Nanobody Substitutions at the Surface of CutA

The target is the divalent-cation tolerance protein CutA from Alphaproteobacteria.

Target sequence: MSDVSLIYTTWPDEKSARQAAAKLLEARMIACANLLPGGTSFFQWQGRVQAETEWVMILKTARGAACAEAVKALHPYEEPAILEWLVEPDGSSAGFLDWVRAETLR

Starting nanobody sequence: QVQLVESGGGLVQAGGSLRLSCAASGRGVSKFRMGWFRQAPGKEREFVAVVGWTDLYTDYAHSVKGRFTISRDNAKNTVYLQMNSLKPEDTAVYYCAVIRRLRKNDKTIYWGQGTQVTVSS

Predicted starting complex, target first:
């Protein structure tokens, strides 16, 4: 069985995230995307603490590595946040995991 | 440092075609978005088309969708704009752009010198 992943991503605006979600779905790189309205990212940048309003998008896929590469190609940032979390099958909804595999493995 | 070399502009009749090209050089440019903007006399510079480092991402201004196609040759770091079914309102100076975006509020656009496209009616 292929592993299912959540991929955590952040985006500078809703438009870039929505365009990426559409392309990833069309290419069957993901089974779904959850787009969360605005959060604030806090981080060190050029020696100062910065704050930016960003969009969080969580992707569900059985093609984690391929999906991460596709996100990099679609992303406005040069080095975007792309964090993969493997889903533990025993603690998860088996039918949902099977659906994710069916949507992304053909 | 990013350097841009544009070519392919000229005079063409309405309904005709032109192909613009822009070769980019500089550290890291293969991972940057590339695109085209245009500026007609007396108007603001406007977005035309953009492509990511692969053709998985493309975007177009509404006014050119279906008529213009952007493409990219990563071996040459060259972006192309195929312009078909040209109209007099497409007359403008066309600027190649390389877009580097590190963060939401850290974005740099490198511009070419521009190439004139004139569409006669």
């Amino acid at each position: 069985m292929s592993d299912v992943s959540l991929i955590y991503t952040t985006w500078p605006d809703e438009k870039s995230a929505r365009q990426a979600a559409a392309k990833l779905l069309e290419a069957r790189m993901i089974a779904c995307a959850n787009l969360l309205p605005g959060g604030t990212s806090f981080f060190q940048w050029q020696g100062r603490v910065q704050a930016e309003t960003e969009w969080v998008m969580i992707l569900k896929t059985a093609r984690g590595a391929a999906c991460a590469e596709a996100v990099k190609a679609l992303h406005p940032y040069e080095e975007p946040a792309i964090l993969e979390w493997l889903v533990e099958p025993d603690g998860s909804s088996a039918g949902f995991l099977d659906w994710v595999r069916a949507e992304t493995l053909r | 440092q990013v350097q841009l070399v544009e070519s392919g502009g000229g005079l063409v009749q309405a309904g005709g075609s032109l192909r613009l090209s822009c070769a980019a050089s500089g550290r890291g440019v293969s991972k940057f978005r590339m695109g085209w903007f245009r500026q007609a006399p007396g108007k603001e510079r406007e977005f035309v088309a953009v492509v990511g480092w692969t053709d998985l991402y493309t975007d177009y201004a509404h006014s050119v969708k279906g008529r213009f196609t952007i493409s990219r040759d990563n071996a040459k770091n060259t972006v192309y704009l195929q312009m078909n079914s040209l109209k007099p309102e497409d007359t403008a100076v066309y600027y190649c752009a390389v877009i580097r975006r590190l963060r939401k509020n850290d974005k740099t656009i490198y511009w070419g010198q521009g190439t004139q496209v004139t569409v006669s009616s």

The site on CutA includes a helix ending at Leu74 and the loop after it, which carries Pro76, Tyr77, Glu78 and Glu79. Strands supply Phe43, Trp45, Glu52, Thr53 and Glu54, while another loop supplies Pro12 and another helix Lys15 and Gln19.

All complexes here are modeled, and every binding outcome is a prediction drawn from them rather than a measurement. Each design is made from and compared with the parent sequence, meaning the best so far. Substitutions are always in the nanobody, and numbering is sequential along each chain, not by an antibody scheme.

1. What happens with Phe32Lys in CDR1 and Gly52Ser in CDR2? Computed binding stays about the same, and neither is kept. Lys32 rests against target Glu78 as the phenylalanine does and adds a salt bridge. Ser52 hydrogen-bonds to the backbone of target Ala73, which glycine only grazes. The cost of stripping water from these polar groups may offset their new bonds.

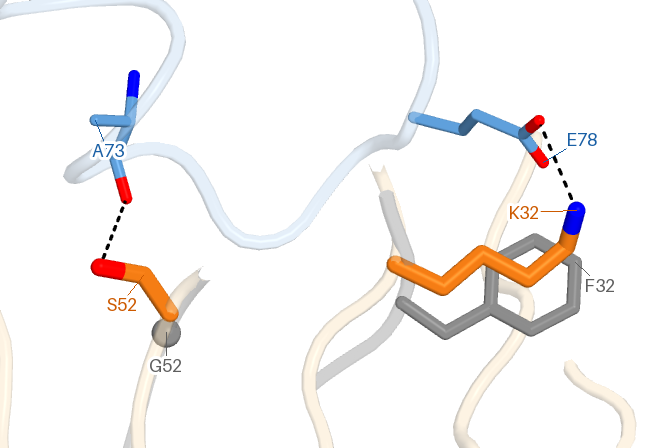
Phe32Lys and Gly52Ser are shown with old side chains gray, new ones orange, and target Ala73 and Glu78 blue. Only one of the repeated predictions is pictured each time, with dashes for its possible hydrogen bonds; a bond that most other predictions lack is treated as absent in the text.

2. How does Arg33Glu in CDR1 fare? It underperforms in silico and is dropped. Arginine hydrogen-bonds to the backbone of target Leu74 and lies against Pro76, whereas the glutamate cannot be reliably placed. A carboxylate cannot donate that bond, and its charge may suit this acidic site poorly.

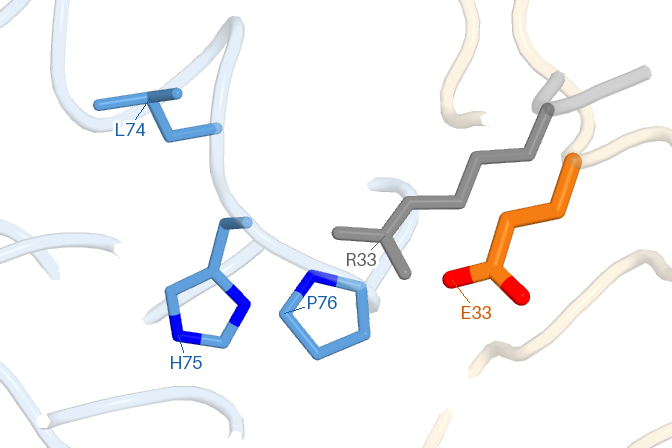
Arg33Glu is shown with target Leu74, His75 and Pro76.

3. What follows from Asp59Thr in CDR2 with Arg103Ile in CDR3? Computed binding goes down sharply, so the parent sequence stands. Asp59 only brushes target Lys15 and Gln19, but Arg103 lies against target Phe43 and Trp45 and forms salt bridges with Glu52 and Glu54. Neither replacement is modeled with confidence. Losing arginine seems the likelier cause, though this design does not isolate it.

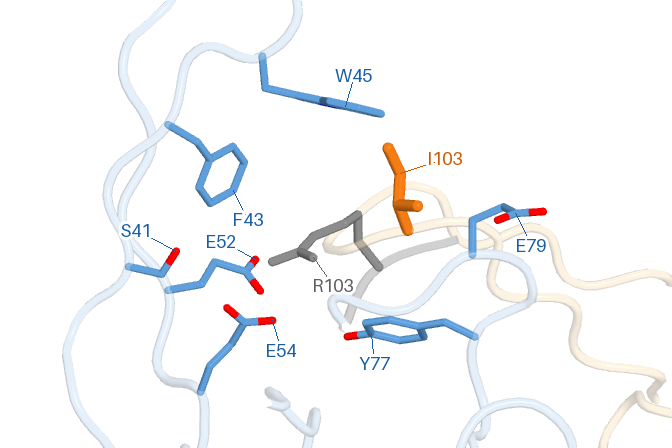
Arg103Ile appears among target residues including Phe43, Trp45, Glu52 and Glu54.

4. What does Asn105Gly in CDR3 do? It is predicted to destabilize the complex greatly and is discarded. The Asn105 backbone hydrogen-bonds to target Glu52, while the glycine's position is uncertain. Glycine could make the same bond, so its extra flexibility may be what unsettles the loop.

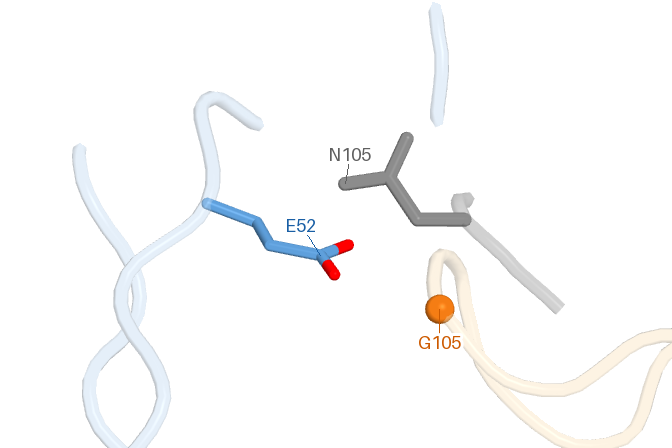
Asn105Gly is shown beside target Glu52.

5. How does Thr54Trp in CDR2 compare? The design underperforms in silico, and threonine stays. Either side chain touches target Ala73, so the large ring gains no new partner, and nanobody Lys104 loses its contact with target Glu52. The added bulk may shift how the nanobody sits.

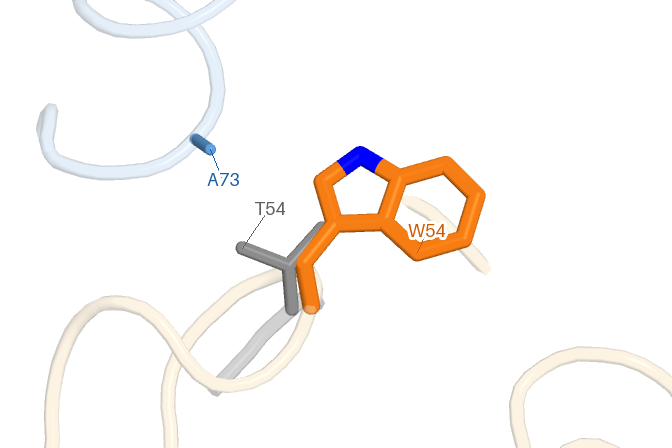
Thr54Trp is shown beside target Ala73.

6. What is the effect of Lys104Glu in CDR3? Computed binding falls steeply, and lysine is retained. Lys104 hydrogen-bonds to the backbones of target Pro12 and Thr53, touches Pro12 and Glu52, and bonds to Tyr77 through its own backbone. No dependable placement emerges for glutamate, which probably forfeits the side-chain bonds and is repelled by target Glu52 and Glu54.

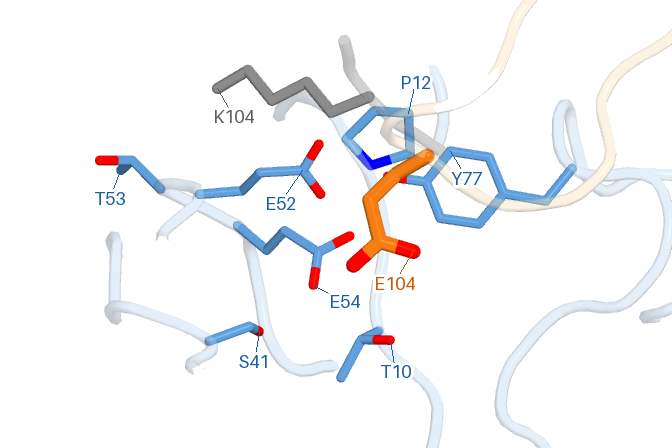
Lys104Glu is overlaid on the parent's pose, with target residues including Pro12, Glu52, Thr53 and Tyr77.

7. What comes of pairing Arg33Gly in CDR1 with Leu102Met in CDR3? Computed binding is essentially unchanged, and the parent sequence remains. Glycine gives up arginine's contacts with target Leu74 and Pro76, while methionine keeps leucine's contacts with target Trp45 and Glu78 and reaches Glu79. Elsewhere, some packing is lost and some gained, and nanobody Thr54 and Thr58 form hydrogen bonds to target Ala73 and Gln19, respectively. These gains and losses may cancel.

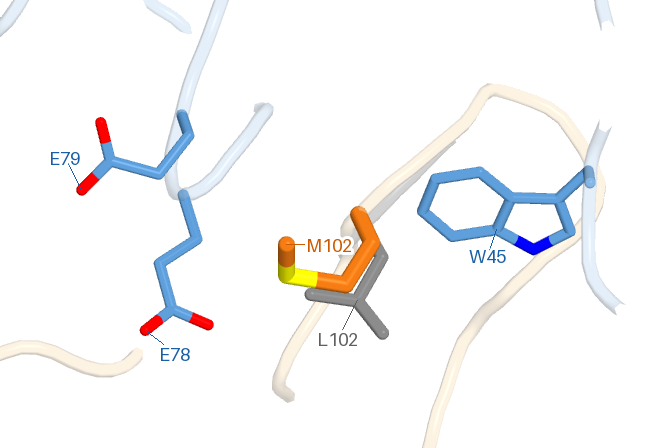
Leu102Met appears with target Trp45, Glu78 and Glu79.

8. How does the complex respond to Trp53Arg in CDR2? This substitution is predicted to stabilize it and enters the parent sequence. Arginine preserves tryptophan's packing against target Lys72 and Ala73 and adds hydrogen bonds to the backbones of Lys72 and Glu78. Its long, positive side chain plausibly suits the carbonyl oxygens exposed where the helix gives way to a loop.

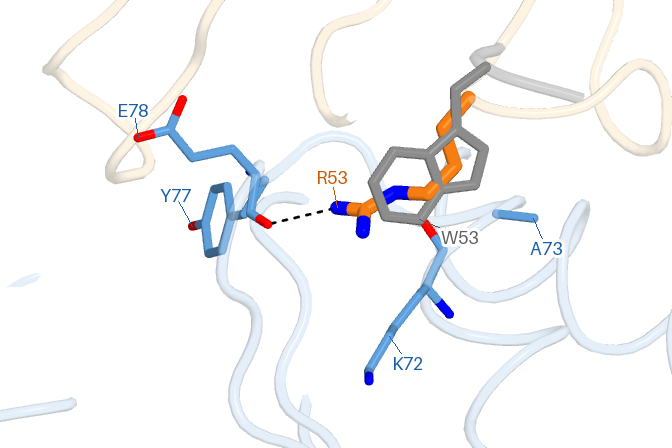
Trp53Arg is shown with target Lys72, Ala73, Tyr77 and Glu78.

9. What about Arg33His in CDR1 with Arg53Ile in CDR2? The pair underperforms badly in silico and is set aside. The arginines hydrogen-bond to the target backbone, Arg33 at Leu74 and Arg53 at Lys72 and Glu78, and neither replacement has a trustworthy modeled position. Histidine is shorter and isoleucine's side chain has no donor, so either or both may be responsible.

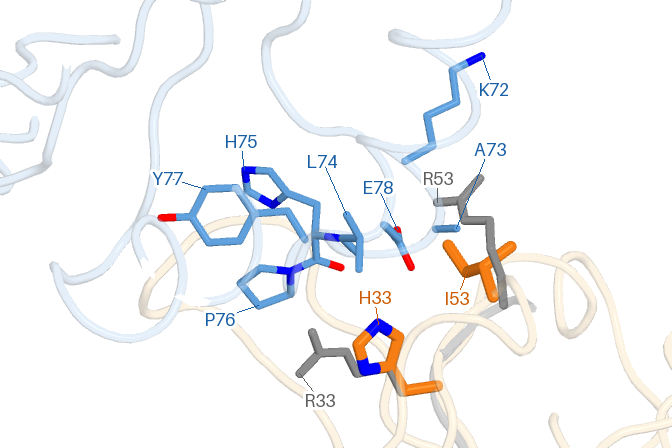
Arg53Ile and Arg33His are overlaid on the parent's pose beside target Lys72 through Glu78.

10. Where do Asp55Asn in CDR2 and Arg101Gln in CDR3 lead? Computed binding goes up, and both are carried forward. Position 55 has no lasting target contact in either form. Gln101 loses arginine's contact with target Pro12 but keeps those with Pro76 and Tyr77 and the backbone-to-backbone bond with Glu78. Nanobody Arg53 gains a hydrogen bond to the target Tyr77 backbone, which may help, but neither substitution can be credited alone.

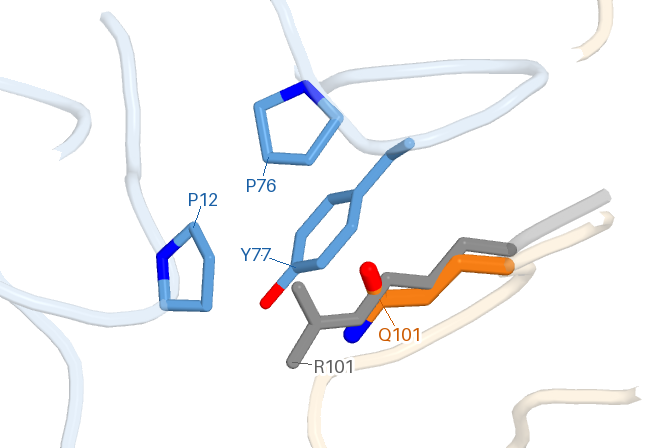
Arg101Gln appears with target Pro12, Pro76 and Tyr77.

11. How do Asn105Val and Asp106Glu, neighbors in CDR3, perform? Together they are predicted to destabilize the complex severely, and neither is adopted. Val105 only skims target Glu52, losing asparagine's backbone hydrogen bond. Glu106 loses aspartate's bond to target Trp45 and finds no steady partner. Branching at one position or extra length at the other may distort the loop.

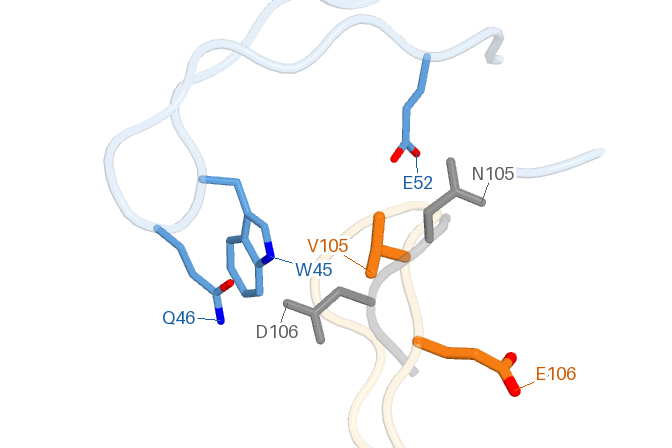
Asp106Glu and Asn105Val are shown with target Trp45, Gln46 and Glu52.

12. What results from Thr54Phe in CDR2 with Arg103Phe in CDR3? Computed binding drops far below that of the parent sequence, which stays. Thr54 touches target Ala73, and Arg103 spans target Phe43, Trp45, Glu52 and Glu54, but where the phenylalanines sit is unresolved. A neutral ring cannot replace salt bridges, and bulk at position 54 may add to the cost.

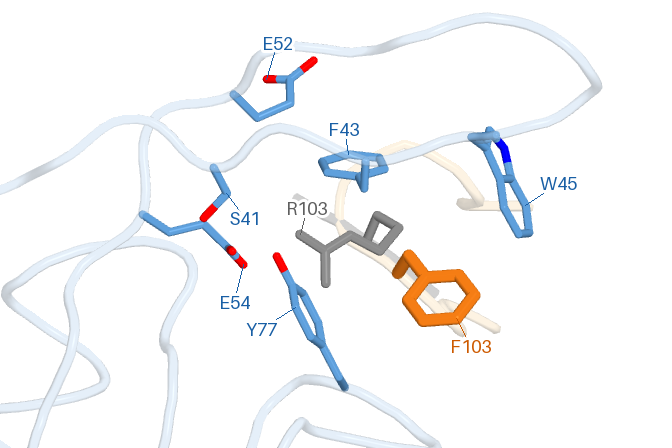
Arg103Phe appears among target residues including Phe43, Trp45, Glu52 and Glu54.

13. What do Leu102Arg and Asp106Asn in CDR3 do together? The design outperforms the parent sequence in silico and replaces it. Arg102 keeps leucine's contact with target Trp45 but not with Glu78, and Asn106 rests against Trp45 where aspartate makes a hydrogen bond. These contacts do not explain the gain. One possibility is that a more positive loop complements the acidic surface.

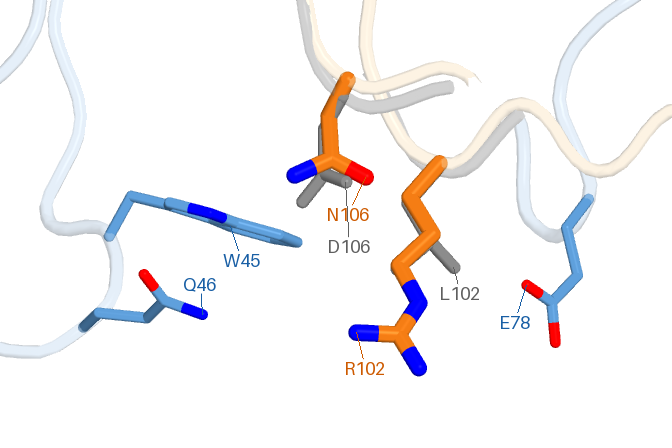
Leu102Arg and Asp106Asn are shown with target Trp45, Gln46 and Glu78.

14. How does Asp59Thr in CDR2 fare alone? Computed binding goes down, so aspartate remains. In the current parent sequence, Asp59 forms a salt bridge with target Lys15, whereas neutral threonine scarcely reaches target Gln19. Nanobody Arg33 also loses its bond to target Leu74, and nanobody Leu56 its packing against target Ala70 and Ala73. The bridge may therefore help position its neighbors.

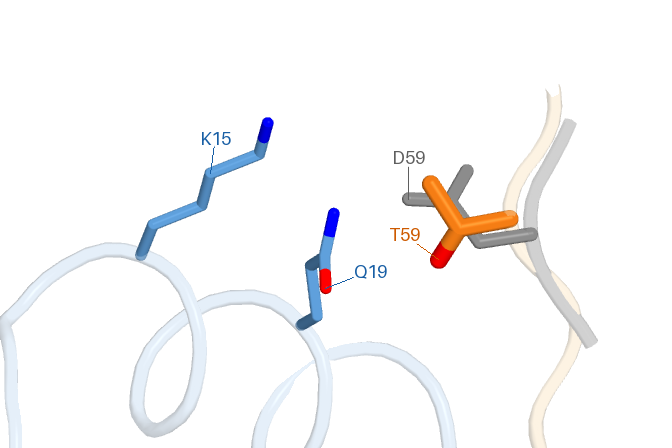
Asp59Thr appears with target Lys15 and Gln19.

15. What happens when Lys31Leu in CDR1 accompanies Tyr57Trp in CDR2? The pair is predicted to destabilize the complex and is not kept. Leu31 still touches target Glu78 but lacks lysine's salt bridge with Glu79. Trp57 still meets target Leu74 but lacks tyrosine's hydrogen bond to Gln19. Either polar loss could account for the decline.

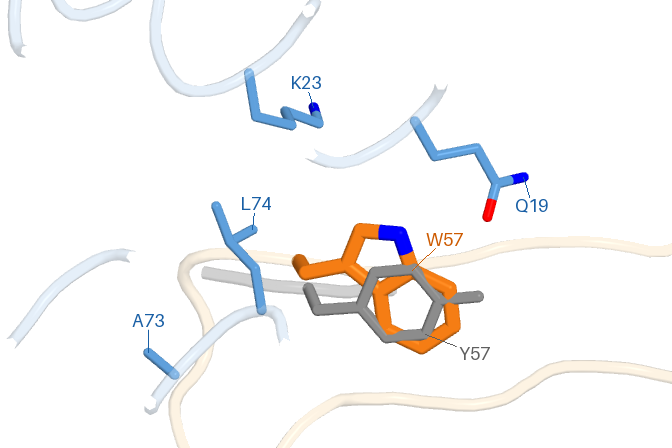
Tyr57Trp is shown with target Gln19, Lys23, Ala73 and Leu74.

16. How does a design with Thr54Ile in CDR2 and Arg103Asn in CDR3 compare? It underperforms in silico by a wide margin and is dropped. Ile54 keeps threonine's contact with target Ala73, though nanobody Leu56 loses its own. Asn103 touches target Phe43 and Glu52 but lacks arginine's contact with Trp45 and its salt bridge to Glu52. Lost reach and charge probably matter, although isoleucine may contribute.

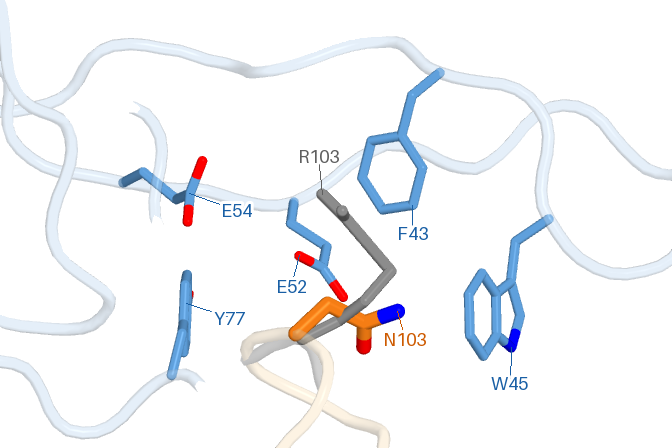
Arg103Asn appears with target Phe43, Trp45, Glu52, Glu54 and Tyr77.

17. What is the effect of Arg33Pro in CDR1 with Asp59Ser in CDR2? Computed binding goes down steeply, and the parent sequence stands. Proline loses arginine's bond to target Leu74 and hardly meets Pro76, while serine loses the salt bridge to target Lys15. Nanobody Lys31 also parts from target Glu78 and Glu79. New contacts, including a salt bridge from nanobody Arg102 to target Glu78, apparently do not compensate, and proline may also reshape CDR1.

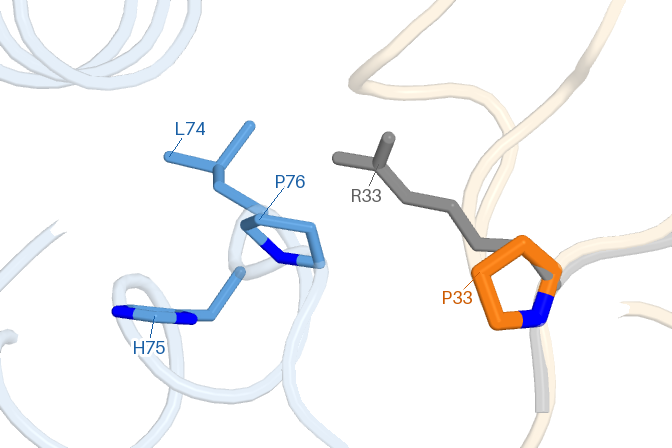
Arg33Pro is shown with target Leu74, His75 and Pro76.

The best overall is design 13, which carries Trp53Arg, Asp55Asn, Arg101Gln, Leu102Arg and Asp106Asn. It far outperforms the starting nanobody in silico, and its interface is modeled with confidence.

Final sequence: QVQLVESGGGLVQAGGSLRLSCAASGRGVSKFRMGWFRQAPGKEREFVAVVGRTNLYTDYAHSVKGRFTISRDNAKNTVYLQMNSLKPEDTAVYYCAVIRQRRKNNKTIYWGQGTQVTVSS

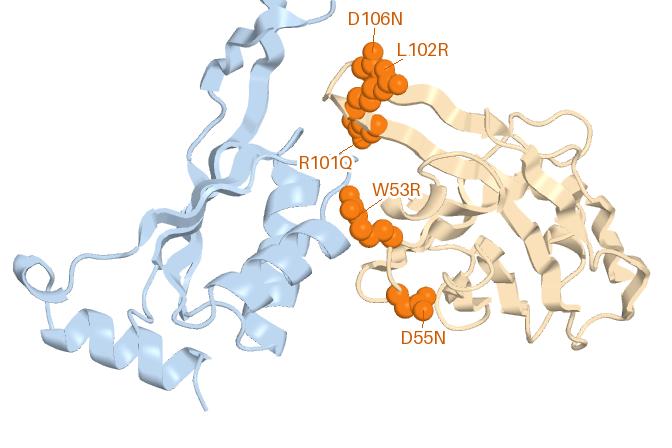
The whole final complex shows CutA in pale blue and the nanobody in pale orange, with side chains that differ from the start as orange spheres.

Against this target, the predictions favor long, positive side chains that both pack and donate hydrogen bonds. In the nanobody's CDR3, Arg103 spans the target's aromatic and acidic strand residues, and Lys104 bonds to the target backbone. Gln101 and Asn105 supply backbone hydrogen bonds, while Arg102 and Asn106, favored as a pair, lie against target Trp45.

In CDR2, the models favor arginine at 53 for the target backbone around the helix end, small threonine over tryptophan at 54, and aspartate at 59 opposite target Lys15. Nanobody Leu56 adds hydrophobic packing, and Lys31 and Tyr57 add polar contacts, though these two are tested only together. Arg33 bonds to the target backbone too, but glycine is tolerated there alongside Leu102Met.

The predictions argue against glutamate at nanobody positions 33 and 104 and glycine at 105. On the less direct evidence of paired substitutions, they also discourage neutral replacements for Arg103, proline at 33, and valine at 105 with glutamate at 106.